# Substitutions at the interface of a nanobody and a Rid family hydrolase

The target was a bacterial Rid family detoxifying hydrolase: MKKAIEGKDIPQAVGPYSAAIRVKDMLFTSGQLPINPETNELVKGDIKLVAKQIFKNIENILMKEGFSLDDVVKVTVFSASMSYFNDFNEYYATLFKKPFPARSFFEVSKLPKDAQLEAEVIAIKS

The starting binder was a nanobody (VHH) of 122 residues: QVQLQESGGGLVQAGGSLRLSCAASGTGFILDKAGWYRQAPGKEREFVATITRGGSTDYADSVKGRFTISRDNAKNTVYLQMNSLKPEDTAVYYCAVRVTILTELGGIRTYWGQGTQVTVSS

Predicted starting complex, target first:
Amino acid sequence: MKKAIEGKDIPQAVGPYSAAIRVKDMLFTSGQLPINPETNELVKGDIKLVAKQIFKNIENILMKEGFSLDDVVKVTVFSASMSYFNDFNEYYATLFKKPFPARSFFEVSKLPKDAQLEAEVIAIKS
Amino acid sequence: QVQLQESGGGLVQAGGSLRLSCAASGTGFILDKAGWYRQAPGKEREFVATITRGGSTDYADSVKGRFTISRDNAKNTVYLQMNSLKPEDTAVYYCAVRVTILTELGGIRTYWGQGTQVTVSS
């Protein structure tokens, strides 16, 4: 049985999707945009700050269910430009320890709200 | 670098109160968000309450109106005031904090406490 994850600091879905779904020890997030949940404003510009907001939003979801970034096994990153890769990687490296999650990083033609990055994760609680 | 010290658990009669504390010690971080979670025997750990650096709070429905989360940013300490306690509140209570590490990269980390036992007798 699947459970939708909701909370004050988790963006409410504005369509037919959930911000995240938990099934047993597995947690799947939707793509998270770099929106500050307190101001409801999109973070733009400095890629490291953009990535930071995305992973804070992901962590808000994980924390609600007692998960942490240490439980993440897969990260998928959608980027508006491959030119963001190195700055993203520099920040990303501060978030995880070995063994690192599996990861896909690729360029898309456009992201919602003209965001520079979007990411989603799969986490498994041991 | 960050260490958590939980305190305030114990045995209390139904209808009583307890105040849990969680002090985050160390240097080079900002306490971004904190929360309390609990795990009763034979159950999964469940969300109780969270508080952001700006003071926004969220509560599990089962504790709304009875529990109050607060924080003292100067002391990097988070509190859970538990009033009108019931036997079903019996659990190990865990503090969790999310910090931003004050390096030029500003990485985020989540730390969990070791837990403090709360026992509510009828």

The site was largely helical and rich in charge. Target residues K52, K56, E59, N60, M63 and K64 lay along one helical stretch, and E90, Y91, T94 and L95 along another, while loops supplied K8, D9 and E38. The nanobody met this surface with its three complementarity-determining loops (CDR1, CDR2 and CDR3) and part of its framework.

All structures and binding effects described here were computed, not measured. Residues are numbered sequentially along each chain, not by an antibody scheme. Each trial was built on and compared with the parent sequence, meaning the best design up to that point.

## CDR2 and the base of CDR3

Trial 1 combined G54E and T57Q in CDR2 with R98H in CDR3, and gave a far poorer predicted binder. In the parent sequence, binder R98 packed against target K56 and E59, formed a salt bridge with E59, and hydrogen-bonded to N60 and the K56 backbone. Binder T57 bonded to target K8 through its own backbone, while G54 had no steady partner. The variant could not be placed reliably on the target. Histidine is shorter than arginine and usually neutral, so it probably could not maintain that network, although the other substitutions may have contributed.

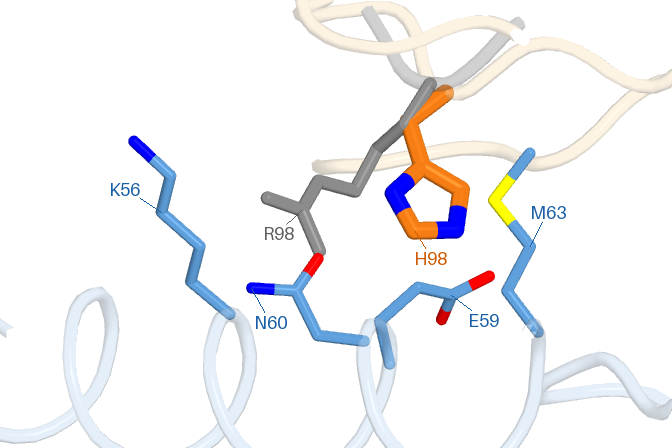
Binder substitution R98H, with the old side chain in gray, the new one in orange, and target K56, E59, N60 and M63 in blue. Dashes in these pictures mark polar contacts in a single prediction; a bond that most other predictions lack is treated as absent in the text.

## CDR3 against the target helices

In trial 2, the CDR3 substitutions G106W, R109N and T110K were predicted to diminish binding greatly. The backbone of binder G106 had hydrogen-bonded to target Y91, binder R109 to the backbone of target T94, and binder T110 to target E59. No dependable model of the new complex emerged. Added bulk at 106 or disrupted bonds at 109 and 110 were plausible causes, but could not be separated.

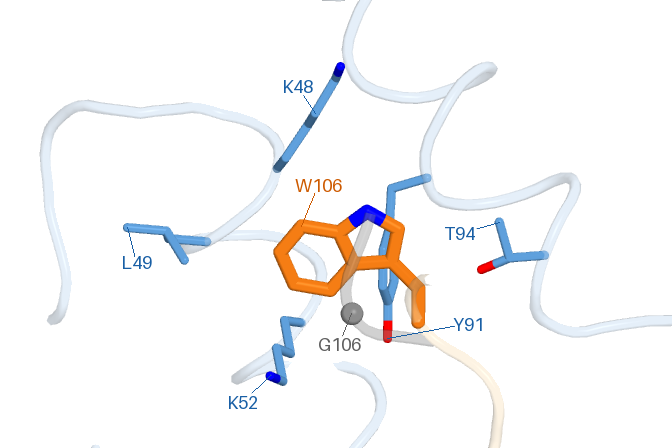
Binder substitution G106W beside target K48, L49, K52, Y91 and T94.

Trial 3 made the single CDR3 substitution G107A, and predicted binding was stronger. Glycine had only grazed target Y91 and T94, whereas alanine packed against T94. Its methyl group probably filled a small gap and may also have restrained the loop. The gain came despite the loss of a salt bridge from binder D32 to target K56 and of packing between binder K33 and target M63. G107A was carried forward.

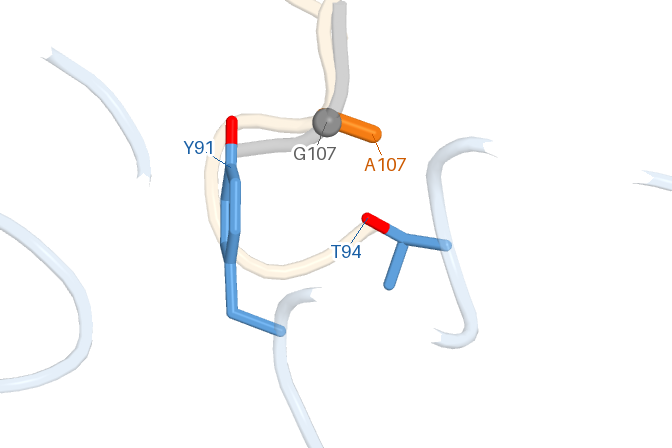
Binder substitution G107A beside target Y91 and T94.

Trial 4 introduced T100V, I108L and R109G into CDR3, leaving predicted binding much weaker. Binder I108 had nestled against target F55, K56, L69 and L95, R109 had bonded to the target T94 backbone, and T100 had only brushed target K52. The variant's position was uncertain. Leucine branches farther from the backbone than isoleucine and may have fitted poorly, while glycine may have loosened the loop.

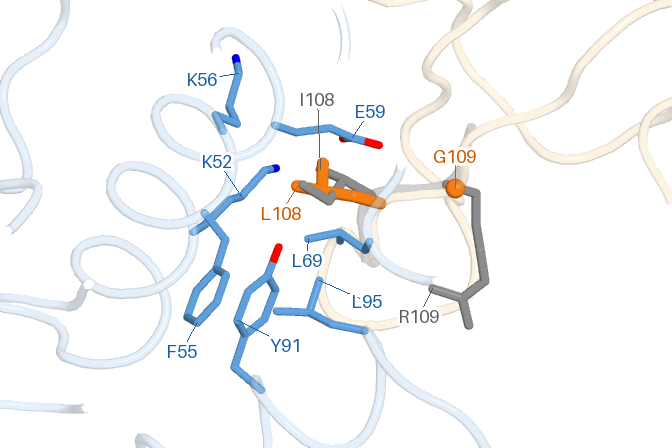
Binder substitutions I108L and R109G, with target residues including F55, K56, L69 and L95.

I108R alone, in trial 5, produced a far poorer predicted binder. Isoleucine had occupied a mostly nonpolar patch formed by target F55, L69, L95 and, presumably, the hydrocarbon stem of K56. No reliable arrangement was found with arginine, whose length and charge probably did not suit that patch. Here the loss could be assigned to position 108 itself.

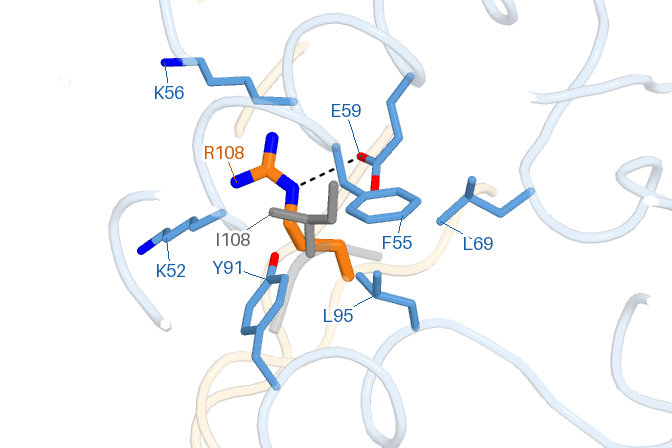
Binder substitution I108R, with target residues including F55, K56, L69 and L95.

Trial 6 tested R109K and left predicted binding essentially unchanged. Arginine's hydrogen bond to the target T94 backbone gave way to a glancing contact between lysine and T94. That bond therefore seemed dispensable, at least when a long, positive side chain remained. The parent sequence kept R109.

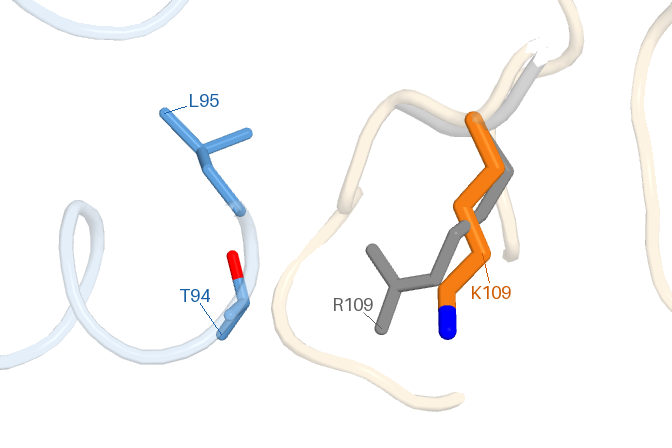
Binder substitution R109K near target T94 and L95.

## The CDR2 and CDR3 surfaces

Trial 7 joined T52Y in CDR2 to A96W and I108E in CDR3, a set predicted to diminish binding sharply. Binder T52 had hydrogen-bonded to target E38, A96 had lightly touched target M63, and I108 had covered the nonpolar patch. The complex could no longer be modelled with confidence. Burying a carboxylate at 108 would be costly, and either new aromatic ring might have crowded the interface.

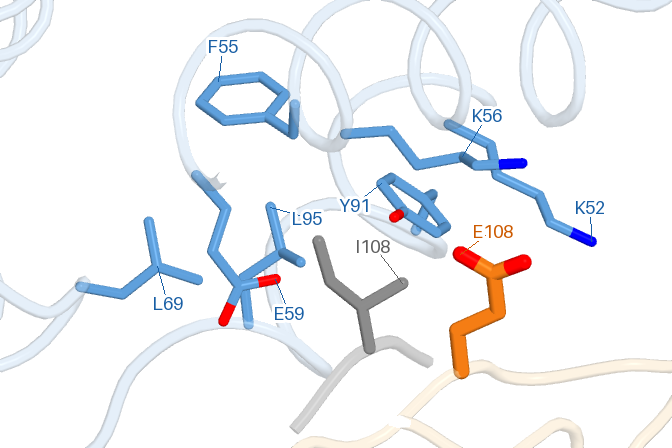
Binder substitution I108E, with target residues including F55, K56, E59 and L95.

Trial 8 combined S56R and T57E in CDR2 with T103D in CDR3, and was predicted to boost binding. Binder S56 had lacked a steady contact, but arginine formed a salt bridge with target D9, hydrogen-bonded to the backbones of K8 and P37, and lay against E38. Binder E57 kept the backbone bond to target K8, position 103 still had no steady partner, and I108 lost contact with target L69. The arginine's contacts offered one explanation, but the added acids might also have suited this lysine-rich site. All three substitutions entered the parent sequence.

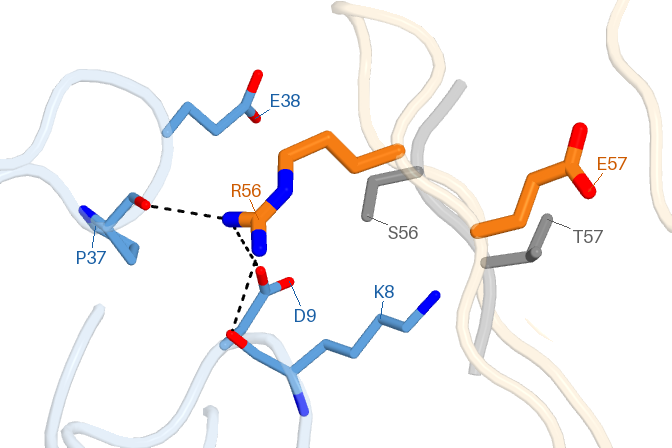
Binder substitutions S56R and T57E beside target K8, D9, P37 and E38.

With I108T in trial 9, predicted binding became far weaker. In the parent sequence, isoleucine now packed against target K52, K56 and L95; the variant had no well-defined placement. Threonine shares isoleucine's branching at the beta carbon but is smaller and more polar, which suggested that branching alone was not enough.

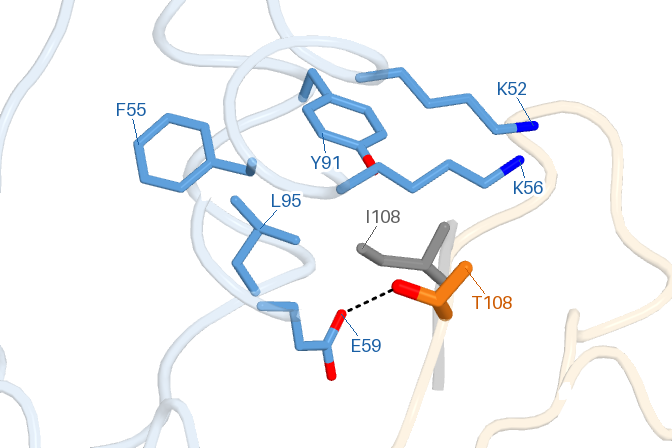
Binder substitution I108T, with target residues including K52, K56 and L95.

Trial 10 paired T52N with R98K and yielded a much poorer predicted binder. Binder T52 had both packed against and hydrogen-bonded to target E38, while R98 had linked target K56, E59 and N60. The new contacts could not be established. Lysine keeps the charge but lacks arginine's flat guanidinium group, which can bond to several partners at once. That difference may have mattered, as may the change at 52.

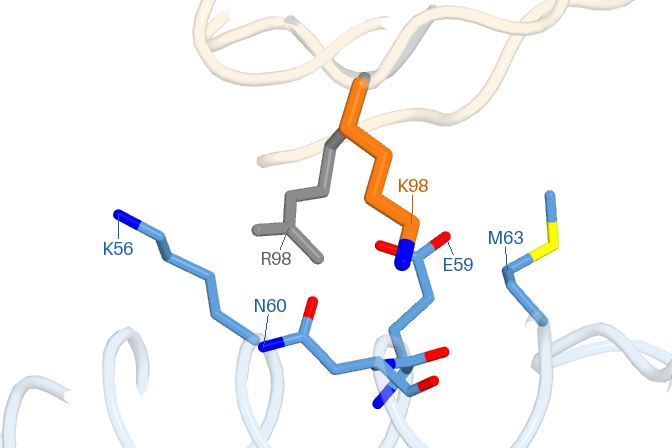
Binder substitution R98K, with the variant overlaid on the parent sequence's pose, beside target K56, E59, N60 and M63.

In trial 11, R56F, L105V and I108V together weakened predicted binding. Binder F56 still lay against target E38 but lost arginine's polar bonds. Binder L105 had packed against target K48, E90 and T94, whereas valine only skimmed E90, Y91 and T94. Binder V108 kept its packing with target K52, but not with K56 or L95. Elsewhere, hydrogen bonds from binder Y37 to target M63 and binder G106 to target Y91 disappeared, and binder D58 approached the like charge of target D9, although the D32 salt bridge returned. The shorter valines probably left the helical surface less well covered, but no substitution was isolated.

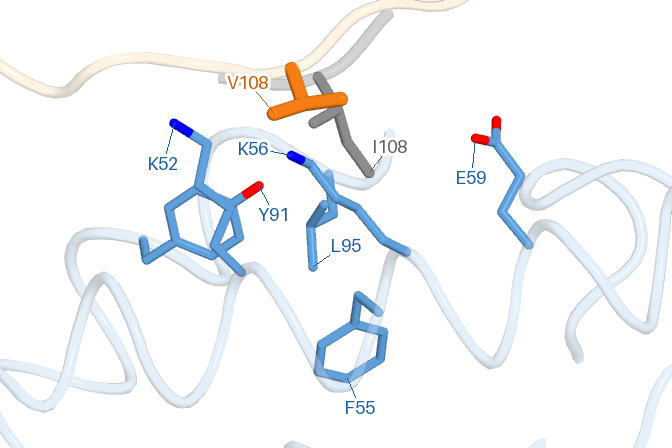
Binder substitution I108V, with target residues including K52, K56 and L95.

## CDR3 around target K56 and E59

The substitution in trial 12, I108P, was predicted to diminish binding severely. No trustworthy model showed what replaced isoleucine's packing against target K52, K56 and L95. Proline is nonpolar, but it has little reach, restricts the backbone and lacks an amide hydrogen, so it may have disturbed both the packing and the shape of the loop.

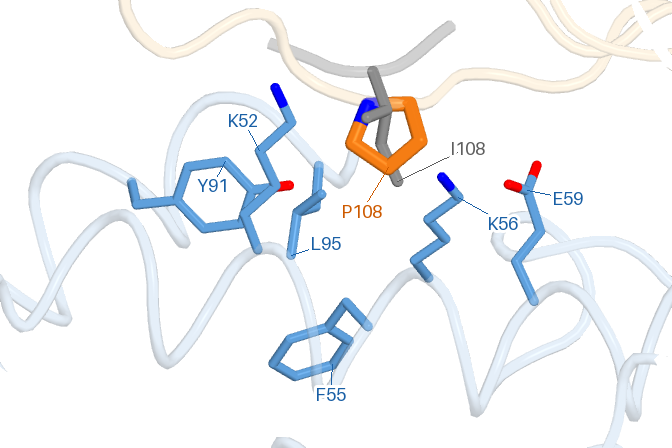
Binder substitution I108P, with target residues including K52, K56, Y91 and L95.

Trial 13 tested R98M alone, and the result was a far poorer predicted binder. Methionine rested against target E59 but lost the salt bridge, the K56 packing, and the hydrogen bonds to K56 and N60. In CDR2, binder T52, R56 and D58 lost hydrogen bonds to target E38, P37 and K8, respectively. New packing of binder K33 against target M63 and binder R56 against target K8 did not compensate. A long side chain without arginine's polar head was apparently insufficient.

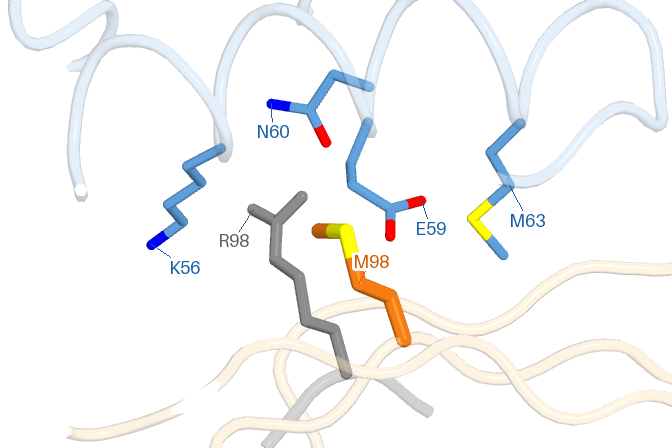
Binder substitution R98M beside target K56, E59, N60 and M63.

## The target loops and the Y91 region

Trial 14 brought together T52S, R109Y and T110V, and predicted binding was much weaker. The original binder residues had hydrogen-bonded to target E38, the T94 backbone and E59, respectively. The variant could not be positioned with any certainty. Valine lacks the hydroxyl with which threonine can bond to a carboxylate, serine lacks a methyl group for packing, and tyrosine removes a positive charge. Any of these might have contributed.

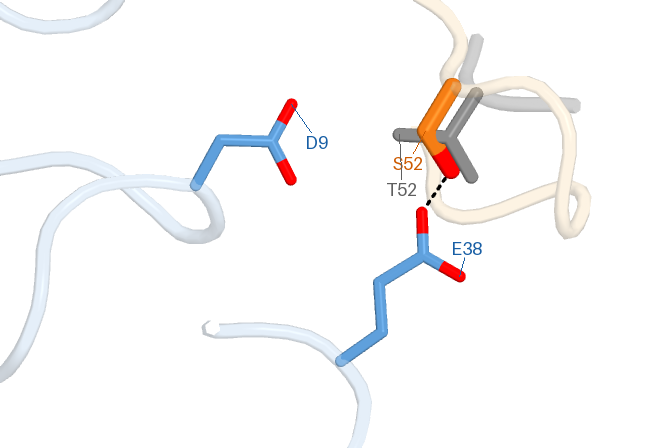
Binder substitution T52S beside target D9 and E38.

Trial 15 combined R56S in CDR2 with G106K in CDR3 and gave a better predicted binder. Restoring serine gave up arginine's contacts with the target loops, leaving only a light touch on K8. Binder K106 kept the backbone hydrogen bond to target Y91. Binder D32 regained its salt bridge with target K56, while binder Y37 lost its bond to the target M63 backbone and binder D58 came close to the like charge of target D9. These contacts did not readily explain the gain, but R56 was evidently not required in this setting. Both substitutions were kept.

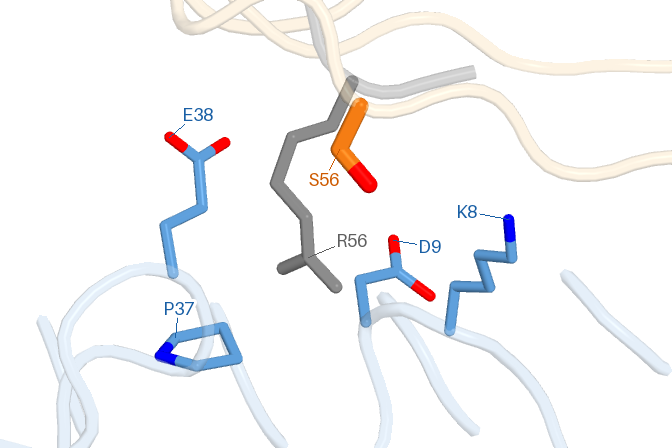
Binder substitution R56S beside target K8, D9, P37 and E38.

## The whole interface

The design from trial 15 was the best overall and a far better predicted binder than the start. It carried T57E, T103D, G106K and G107A: QVQLQESGGGLVQAGGSLRLSCAASGTGFILDKAGWYRQAPGKEREFVATITRGGSEDYADSVKGRFTISRDNAKNTVYLQMNSLKPEDTAVYYCAVRVTILDELKAIRTYWGQGTQVTVSS

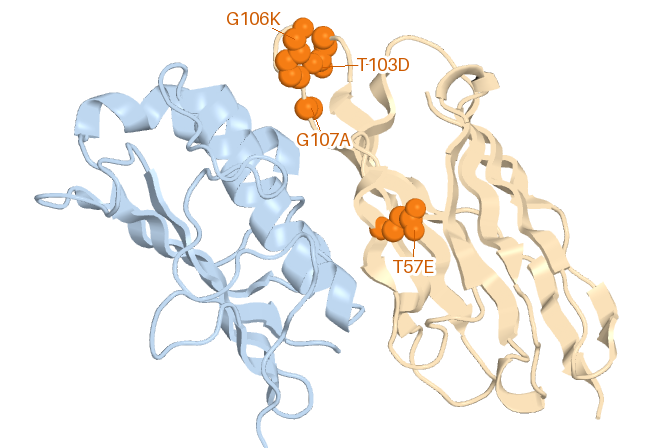
The final complex, with the target in pale blue, the binder in pale orange, and side chains that differ from the start as orange spheres.

The predictions favored a binder anchored by two CDR3 residues. Position 98 called for arginine, which engaged target K56, E59 and N60 together. Position 108 called for isoleucine, packed against target K52, K56 and L95. Nearby, alanine was preferred to glycine at binder position 107, and arginine and lysine served about equally at 109. Binder E57, D103 and K106 appeared only in combinations, so their individual value remained unknown.

The favored designs also kept binder T52 and T110 as hydrogen-bond partners for target E38 and E59, and binder L105 against the helical surface, although none was changed alone. Framework aromatics Y37, F47 and W112 covered target M63 and K64 in the final model and were never varied. Above all, the predictions argued against removing arginine's polar head at binder position 98, and against placing a charged residue, a smaller polar one or proline at 108.